Our target is the transcriptional regulator MraZ, from Rhodobacterales.

Here is its sequence: MDTRFLGTNVCKVDGKGRVSLPAKFRRVLQAEDADCGPGGAPRLYVMHGDTRSEYVECLTGNAYDELLGRIEAMDEGEREREILELLYYSFCDAITVDDAGRFVLPQGARDKLDLDGEAVFQGKGRRFHILKPSDSQAAKDRLAALLDQAAEGKEFFNPISLANPPKPTPVTDNAE

And here is the minibinder we start from: SGLERQAEFNWRMYGPGAIEDTRRQIAWLESYDDNPESEDGRAWAEVVESFIAELREALAYLEAAAAQ

Predicted structure:
């Protein structure tokens, strides 16, 4: 059972914003939607409000419900809560995806991405990103730079070692 | 539900503007003209109608919030 979004796919998007998810991404949506009954259409949550990023963030029903629970546990009126509510209530659309993976990109996502016939679907584990192809290449270039930095000075660098860093000890210079 | 909570926040934040924006999005989707004579066109029409149904449900929550 696929429970994580893996890999990067280039998908065609027509002039009306119609697109089909990769089959493996649709299987994750189905698996990670507790409200989707057998044979039901899973939901996809599309957040397009982060103006600092080049991507649209997509969440499963389960991931979105978990995020809502965390937002609603924050103090009402707190600035951080208001920011998250703007991003995930105001600038986020819930859509359904049919059995072939078909959906229409929401207006906000189309406006943000300004696609020209193709989009990249980039897996990020519990969520995925939709990007222009040129922005996907920039992300690859950034990863190459980060790997070079992490491997600097090491004779044998295995990126898996990044998953087990030493736990940081809380230390503040201002504690005294 | 998430849809209900989303609608309640948008009503609180934007008032009647949330209703108008939701109606505008529905109208935009209703302007789609998929070919009813092909299986693919019918499948796409169903996808568009499903999205419209979601927006109509959100609109109902907004209208209920406005009536409070």
């Amino acid at each position: 059972m696929d429970t994580r979004f893996l890999g990067t796919n280039v998908c065609k998007v027509d002039g009306k914003g119609r697109v089909s998810l990769p089959a493996k991404f649709r299987r994750v949506l189905q698996a990670e939607d507790a409200d989707c009954g057998p044979g039901g259409a899973p939901r996809l949550y599309v957040m397009h409000g982060d103006t600092r990023s080049e991507y649209v963030e997509c969440l499963t029903g389960n991931a979105y419900d978990e995020l809502l629970g965390r937002i609603e546990a924050m103090d009402e009126g707190e600035r951080e809560r208001e920011i998250l509510e703007l991003l995930y209530y105001s600038f986020c659309d819930a859509i359904t995806v049919d059995d072939a993976g078909r959906f229409v990109l929401p207006q906000g996502a189309r406006d943000k991405l300004d696609l020209d016939g193709e989009a990249v679907f980039q897996g990020k584990g519990r969520r995925f990103h939709i990007l222009k192809p040129s922005d996907s290449q920039a992300a690859k270039d950034r990863l190459a730079a980060l790997l070079d930095q992490a491997a600097e000075g090491k004779e044998f660098f295995n990126p898996i070692s990044l998953a087990n860093p030493p736990k940081p000890t809380p230390v503040t210079d201002n504690a005294e | 539900s998430g849809l209900e909570r989303q609608a309640e926040f948008n009503w609180r934040m934007y008032g009647p503007g949330a209703i108008e924006d939701t109606r505008r999005q529905i109208a935009w989707l209703e302007s789609y003209d998929d070919n009813p004579e092909s299986e693919d066109g019918r499948a796409w029409a169903e996808v568009v109608e499903s999205f419209i149904a979601e927006l109509r449900e959100a609109l109902a929550y907004l209208e209920a919030a406005a009536a409070q």

Every structure and every effect on binding that follows comes from computational prediction, and none has been measured in a laboratory.

We begin with a candidate that pairs Phe51Gln with Glu54Asp, both in the binder's third helix. As a result of these changes, predicted affinity toward the target is gained. Phe51 lies against the target's Ile95 and Pro106, whereas glutamine touches Ile95 and Val104 and hydrogen bonds to the Val104 backbone. Asp54 keeps the salt bridge to the target's Arg43 and adds hydrogen bonds to its Thr96. Nearby, binder Glu57 also pairs with Arg43, while binder Ser50 loses its bond to Thr96. The added polar contacts may explain the gain, but we cannot credit either change alone. Both carry forward into the parent, the best design so far, on which we build.

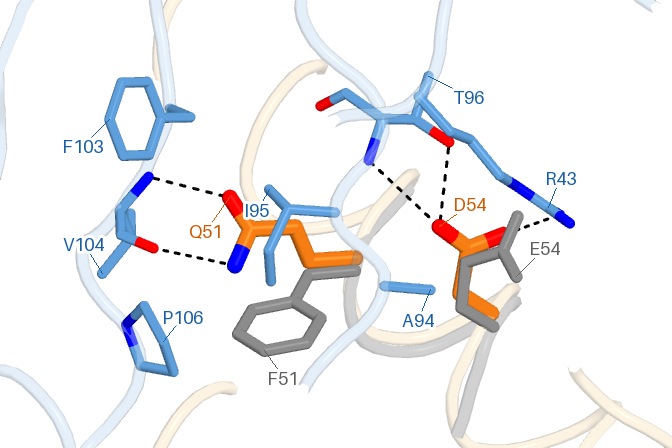
Phe51Gln and Glu54Asp are shown with old side chains in gray, new ones in orange, and target residues, including Arg43, Ile95, Thr96 and Val104, in blue. Only one of the repeated predictions is pictured each time, with dashes for its possible hydrogen bonds; the discussion ignores those that don't recur across predictions.

Next is Asp34Tyr, in the loop after the binder's second helix. The model suggests that this leaves affinity about where it was. Aspartate forms a salt bridge with the target's Arg18, and tyrosine finds no lasting partner. Binder Tyr32 now touches Arg18, however, and binder Trp28 reaches the target's Lys16, which may compensate. We keep the parent.

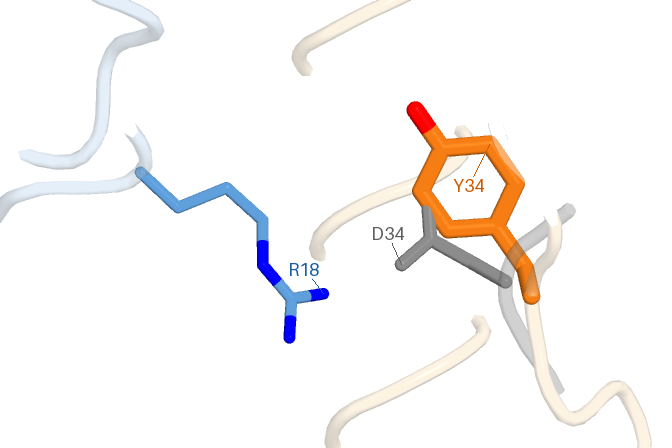
Asp34Tyr is shown with the target's Arg18.

Now take Trp44Leu, in the third helix. In comparison to the parent, this candidate shows a large loss of predicted affinity. Tryptophan rests against the target's Arg18, Val19, Arg102 and Phe103, all on strands. With leucine, the binder can no longer be placed reliably. A broad, flat ring suits both hydrophobic groups and arginine side chains, and leucine is probably too small to cover this patch.

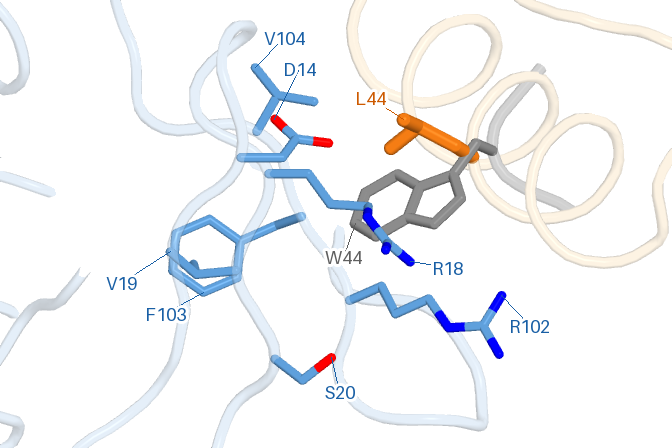
Trp44Leu is shown among the target's Arg18, Val19, Arg102 and Phe103.

At the same position we have Trp44Glu. With this change, a great deal of affinity is predicted to be lost. You might imagine glutamate pairing with the target's Arg18 or Arg102, but no dependable binding arrangement emerges. The likely lesson is that opposite charge cannot replace the ring's packing. Trp44 stays.

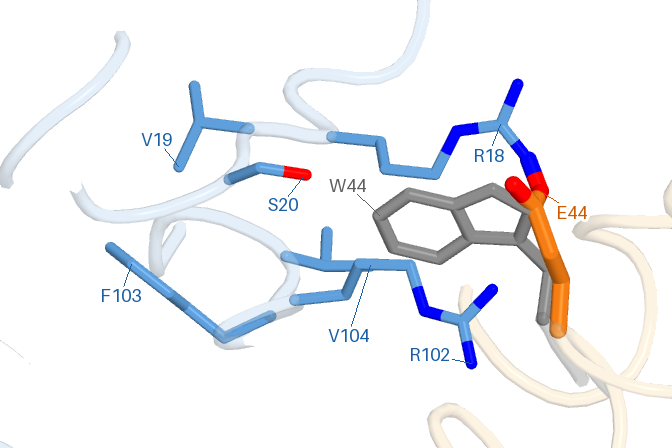
Trp44Glu appears with the target's Arg18, Val19, Arg102 and Phe103.

Over in the first helix, the change is Gln6Arg. The model puts affinity at roughly the parent's level. Glutamine touches the target's Tyr89 and hydrogen bonds to the backbone of Tyr89 and Cys92. Arginine retains only the packing, and binder Tyr14 also lets go of the target's Ser90. The contacts do not explain why these losses cost so little. The change is not kept.

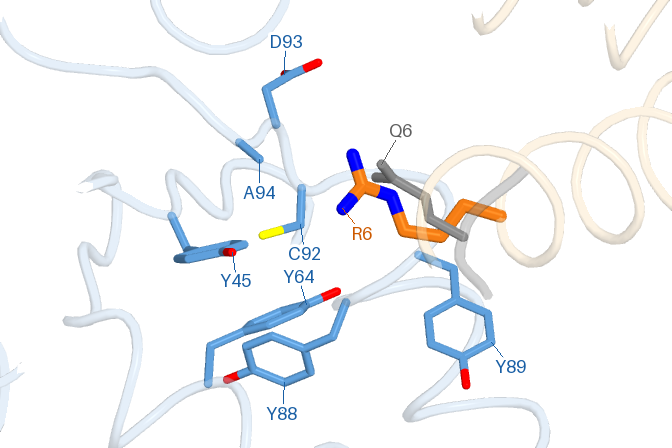
Gln6Arg is shown near the target's Tyr88, Tyr89 and Cys92.

Our next candidate combines Trp44Ala and Asp54Tyr in the third helix. Compared with the parent, it shows a large drop in computed affinity. The parent has Trp44 on the target's strands and Asp54 bonded to the target's Arg43 and Thr96, while this candidate has no reliable placement to inspect. Given the other replacements of Trp44, losing that ring could be enough, so we cannot judge the tyrosine.

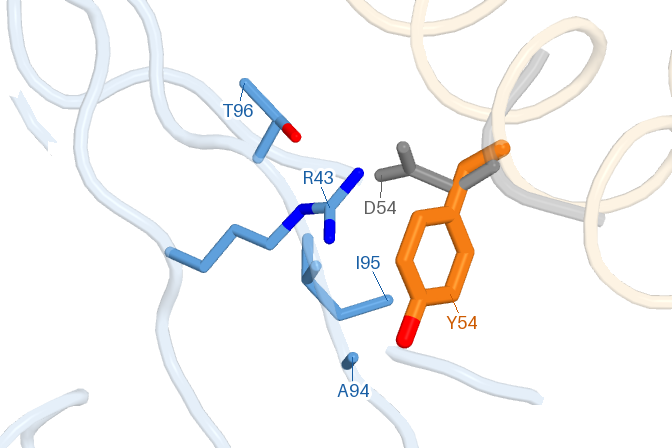
Asp54Tyr is laid onto the parent's pose, beside the target's Arg43, Ala94, Ile95 and Thr96.

Then comes Ala43Asp, right beside that tryptophan. As a result, predicted affinity is neither appreciably gained nor lost. Alanine only grazes the target's Arg102, and aspartate does the same, forming no salt bridge. Elsewhere, contacts are traded: binder Asp33 pairs with the target's Lys16, for instance, while binder Phe9 leaves the target's Leu86. These shifts may cancel, and the parent stands.

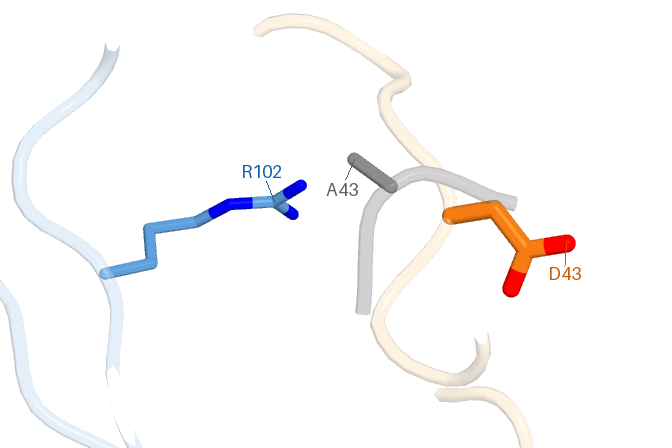
Ala43Asp is shown with the target's Arg102.

Let us return to the first helix for Phe9Asn. The model suggests that this leaves affinity lower than before. Phenylalanine spans Glu85, Leu86 and Tyr89 on a target helix, and the smaller, polar asparagine reaches only Tyr89. The binder's Arg12 and Met13 pick up Glu85 and Leu86, respectively, but apparently cannot make up for the ring.

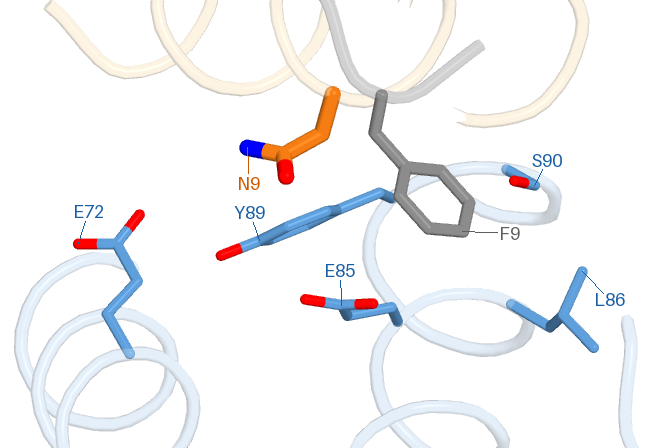
Phe9Asn faces the target's Glu85, Leu86 and Tyr89.

Now consider Gln51Glu together with Glu57Arg, in the third helix. Relative to the parent, the binder carrying both shows a loss of predicted affinity. Glu51 still touches the target's Ile95, but leaves Val104 and bonds to the Thr96 backbone instead. Arg57 gives up the salt bridge to the target's Arg43, whose charge it now shares, and makes no stable contact. Either change could be responsible, and neither is kept.

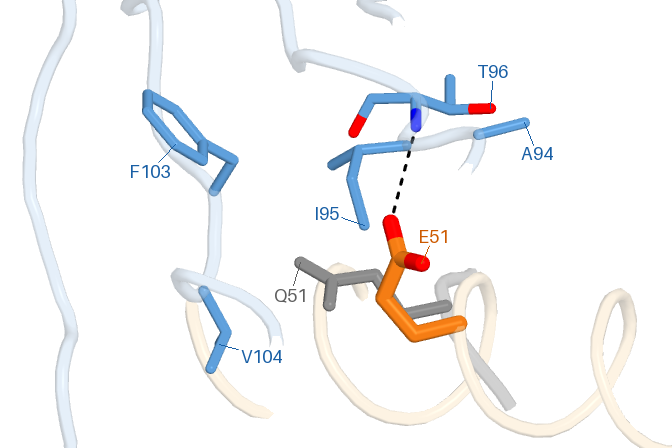
Gln51Glu is shown with the target's Ile95, Thr96 and Val104.

The next candidate carries Phe9Lys. Through this change, affinity is predicted to be lost. Lysine lies along the target's Glu85 and Tyr89 and even forms a salt bridge with Glu85. But it misses the target's Leu86, which phenylalanine touches, and brings a positive charge near the target's Arg81. Poorer packing and repulsion plausibly outweigh the new pairing.

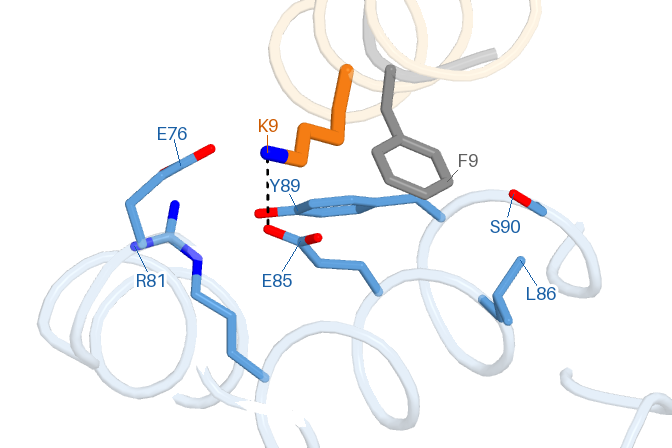
Phe9Lys appears among the target's Arg81, Glu85, Leu86 and Tyr89.

What about Phe9Ser? The model again places affinity below the parent's. Like asparagine, serine touches only the target's Tyr89, leaving binder Met13 to contact the target's Leu86. Taken together, these replacements suggest that this helix face prefers a large nonpolar side chain. We keep Phe9.

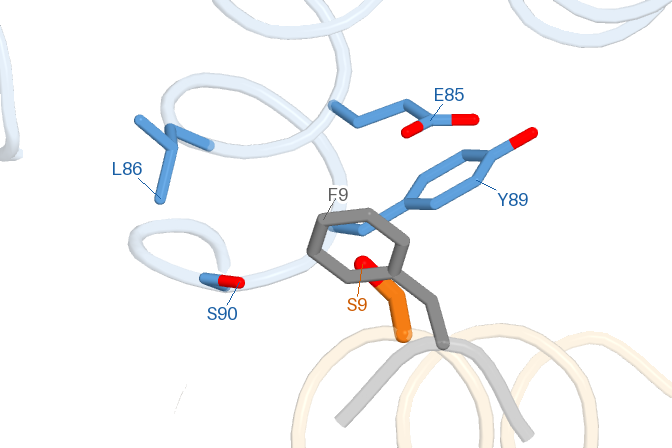
Phe9Ser is shown with the target's Glu85, Leu86, Tyr89 and Ser90.

One residue along, we have Asn10Tyr. In comparison to the parent, this candidate shows lower modelled affinity. Asparagine hydrogen bonds to the target's Ser90, whereas tyrosine merely leans on it. Binder Tyr14 also loses its bond and packing there. A bulky ring may disrupt the polar contacts around this small serine, and Asn10 stays.

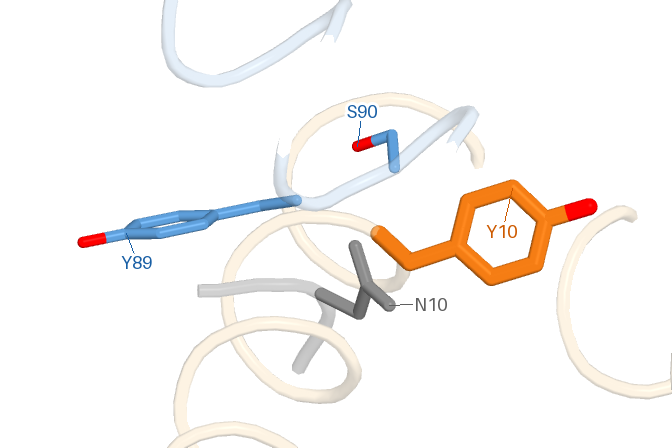
Asn10Tyr sits beside the target's Tyr89 and Ser90.

Back in the third helix, the change is Asp54Leu. As a result, a great deal of predicted affinity is gained. Aspartate's salt bridge to the target's Arg43 and its hydrogen bonds to Thr96 disappear, and leucine settles against the target strand at Ala94, Ile95 and Thr96. Binder Ser50 now touches Thr96 too, although binder Gln51 leaves the target's Val104. Why might this trade pay? A charged group must shed water to enter an interface, which offsets much of what its bonds earn, while burying leucine is generally favorable. This candidate becomes the parent.

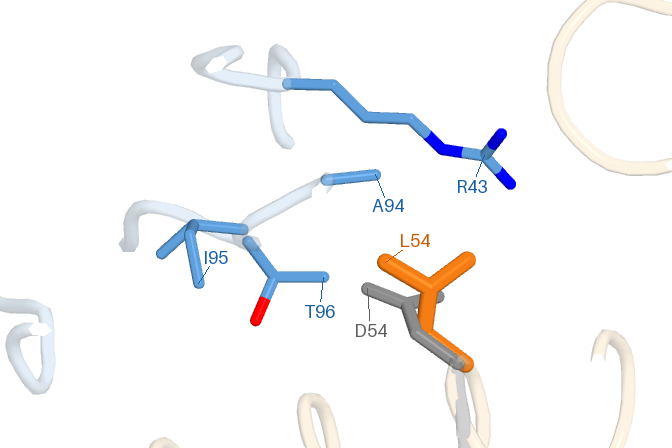
Asp54Leu is shown with the target's Arg43, Ala94, Ile95 and Thr96.

From that parent comes Leu54Phe. The model suggests that this leaves affinity lower than before. Phenylalanine touches the same target residues as leucine: Ala94, Ile95 and Thr96. Elsewhere, binder Gln51 regains the target's Val104, while binder Tyr14 and Ala43 lose the target's Ser90 and Arg102, respectively. Perhaps the larger ring seats the binder less well, though the contacts do not settle it. Leu54 remains.

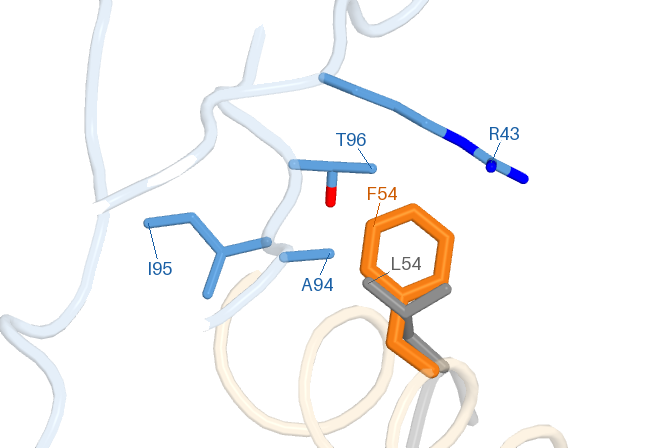
Leu54Phe appears beside the target's Arg43, Ala94, Ile95 and Thr96.

We now meet Phe9Ser with Leu54 in place. Against this parent, the candidate shows a loss of expected affinity. Serine again keeps the target's Tyr89 and gives up Glu85 and Leu86, which binder Arg12 and Met13 take over. Better packing on the third helix apparently does not make the ring on the first dispensable.

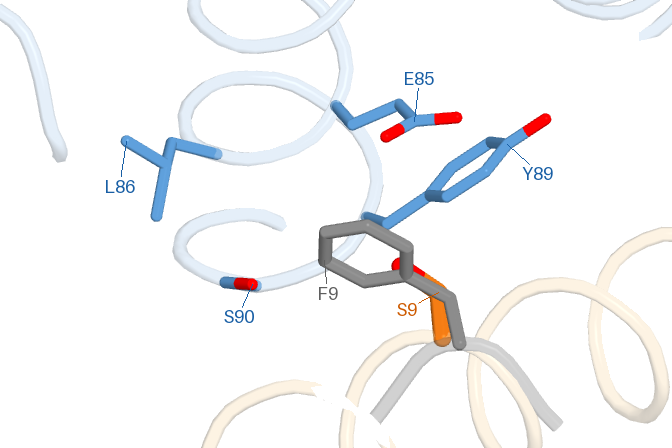
Phe9Ser is drawn with the target's Glu85, Leu86, Tyr89 and Ser90.

Turn to the binder's loop and Tyr32Phe. With this change, affinity is predicted to be gained. Removing the hydroxyl removes a hydrogen bond to the backbone of the target's Lys16, while the ring still rests against Lys16, Arg18 and Val104. No new contact explains the gain. Possibly that bond did not repay the cost of taking the hydroxyl out of water. Phe32 carries forward into the parent.

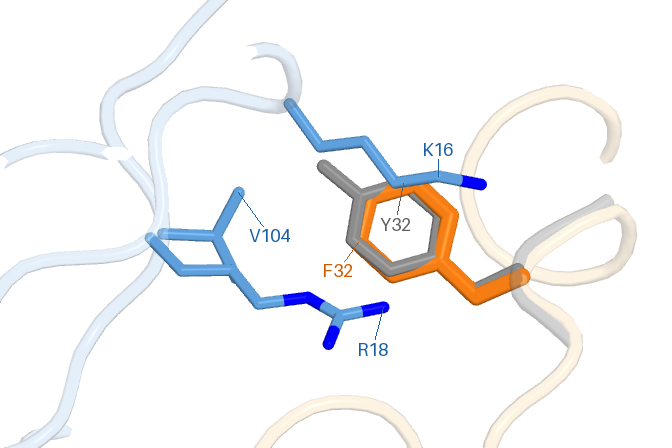
Tyr32Phe is shown among the target's Lys16, Arg18 and Val104.

Another candidate combines Arg5Lys and Phe9Met in the first helix. The model indicates that the pair leaves affinity lower than before. Lysine preserves arginine's packing and salt bridge with the target's Glu72. Methionine keeps the target's Glu85 and Tyr89 but cedes Leu86 to binder Met13. This resembles the other replacements of Phe9, although we cannot separate the two changes. Neither is kept.

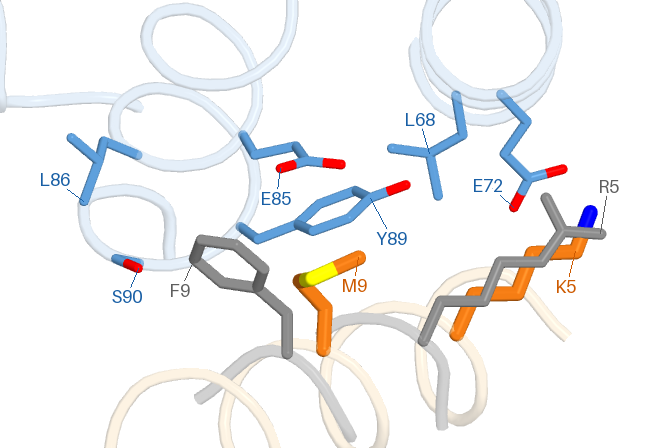
Arg5Lys and Phe9Met are shown with the target's Glu72, Glu85, Leu86 and Tyr89.

The best design in this series therefore differs from the start by Tyr32Phe, Phe51Gln and Glu54Leu, and it is predicted to bind far better, with a confidently modelled interface.

Here is its sequence: SGLERQAEFNWRMYGPGAIEDTRRQIAWLESFDDNPESEDGRAWAEVVESQIALLREALAYLEAAAAQ

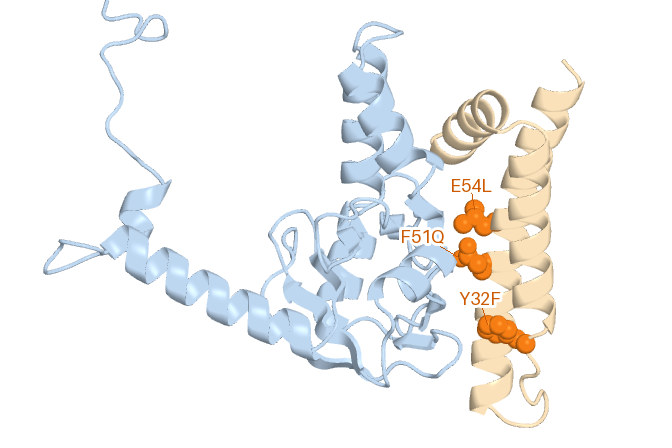
The whole final complex is shown with the target in pale blue, the binder in pale orange, and the side chains that differ from the start as orange spheres.

So what does MraZ want from a binder? The predictions favor nonpolar side chains of the right size and shape. They favor tryptophan at binder position 44, against the target's Arg18, Val19, Arg102 and Phe103, and phenylalanine at position 9, across the target's Glu85, Leu86 and Tyr89. At position 54 they prefer leucine to aspartate or phenylalanine for the target strand from Ala94 to Thr96, and at position 32 they prefer phenylalanine to tyrosine.

Around that packing, they favor a compact hydrogen bonding residue, binder Asn10, at the target's Ser90. The best design also has Gln51 bonding to the target's Ala94 and Thr96, and Arg5 and Glu57 pairing with the target's Glu72 and Arg43, though none of those binder positions is changed alone. Binder positions 6, 34 and 43 each tolerate the one replacement tried. What the predictions advise against is putting smaller or charged side chains at positions 9 and 44, placing bulky rings at 10 and 54, and assuming that a salt bridge or hydrogen bond is worth more than a close nonpolar fit.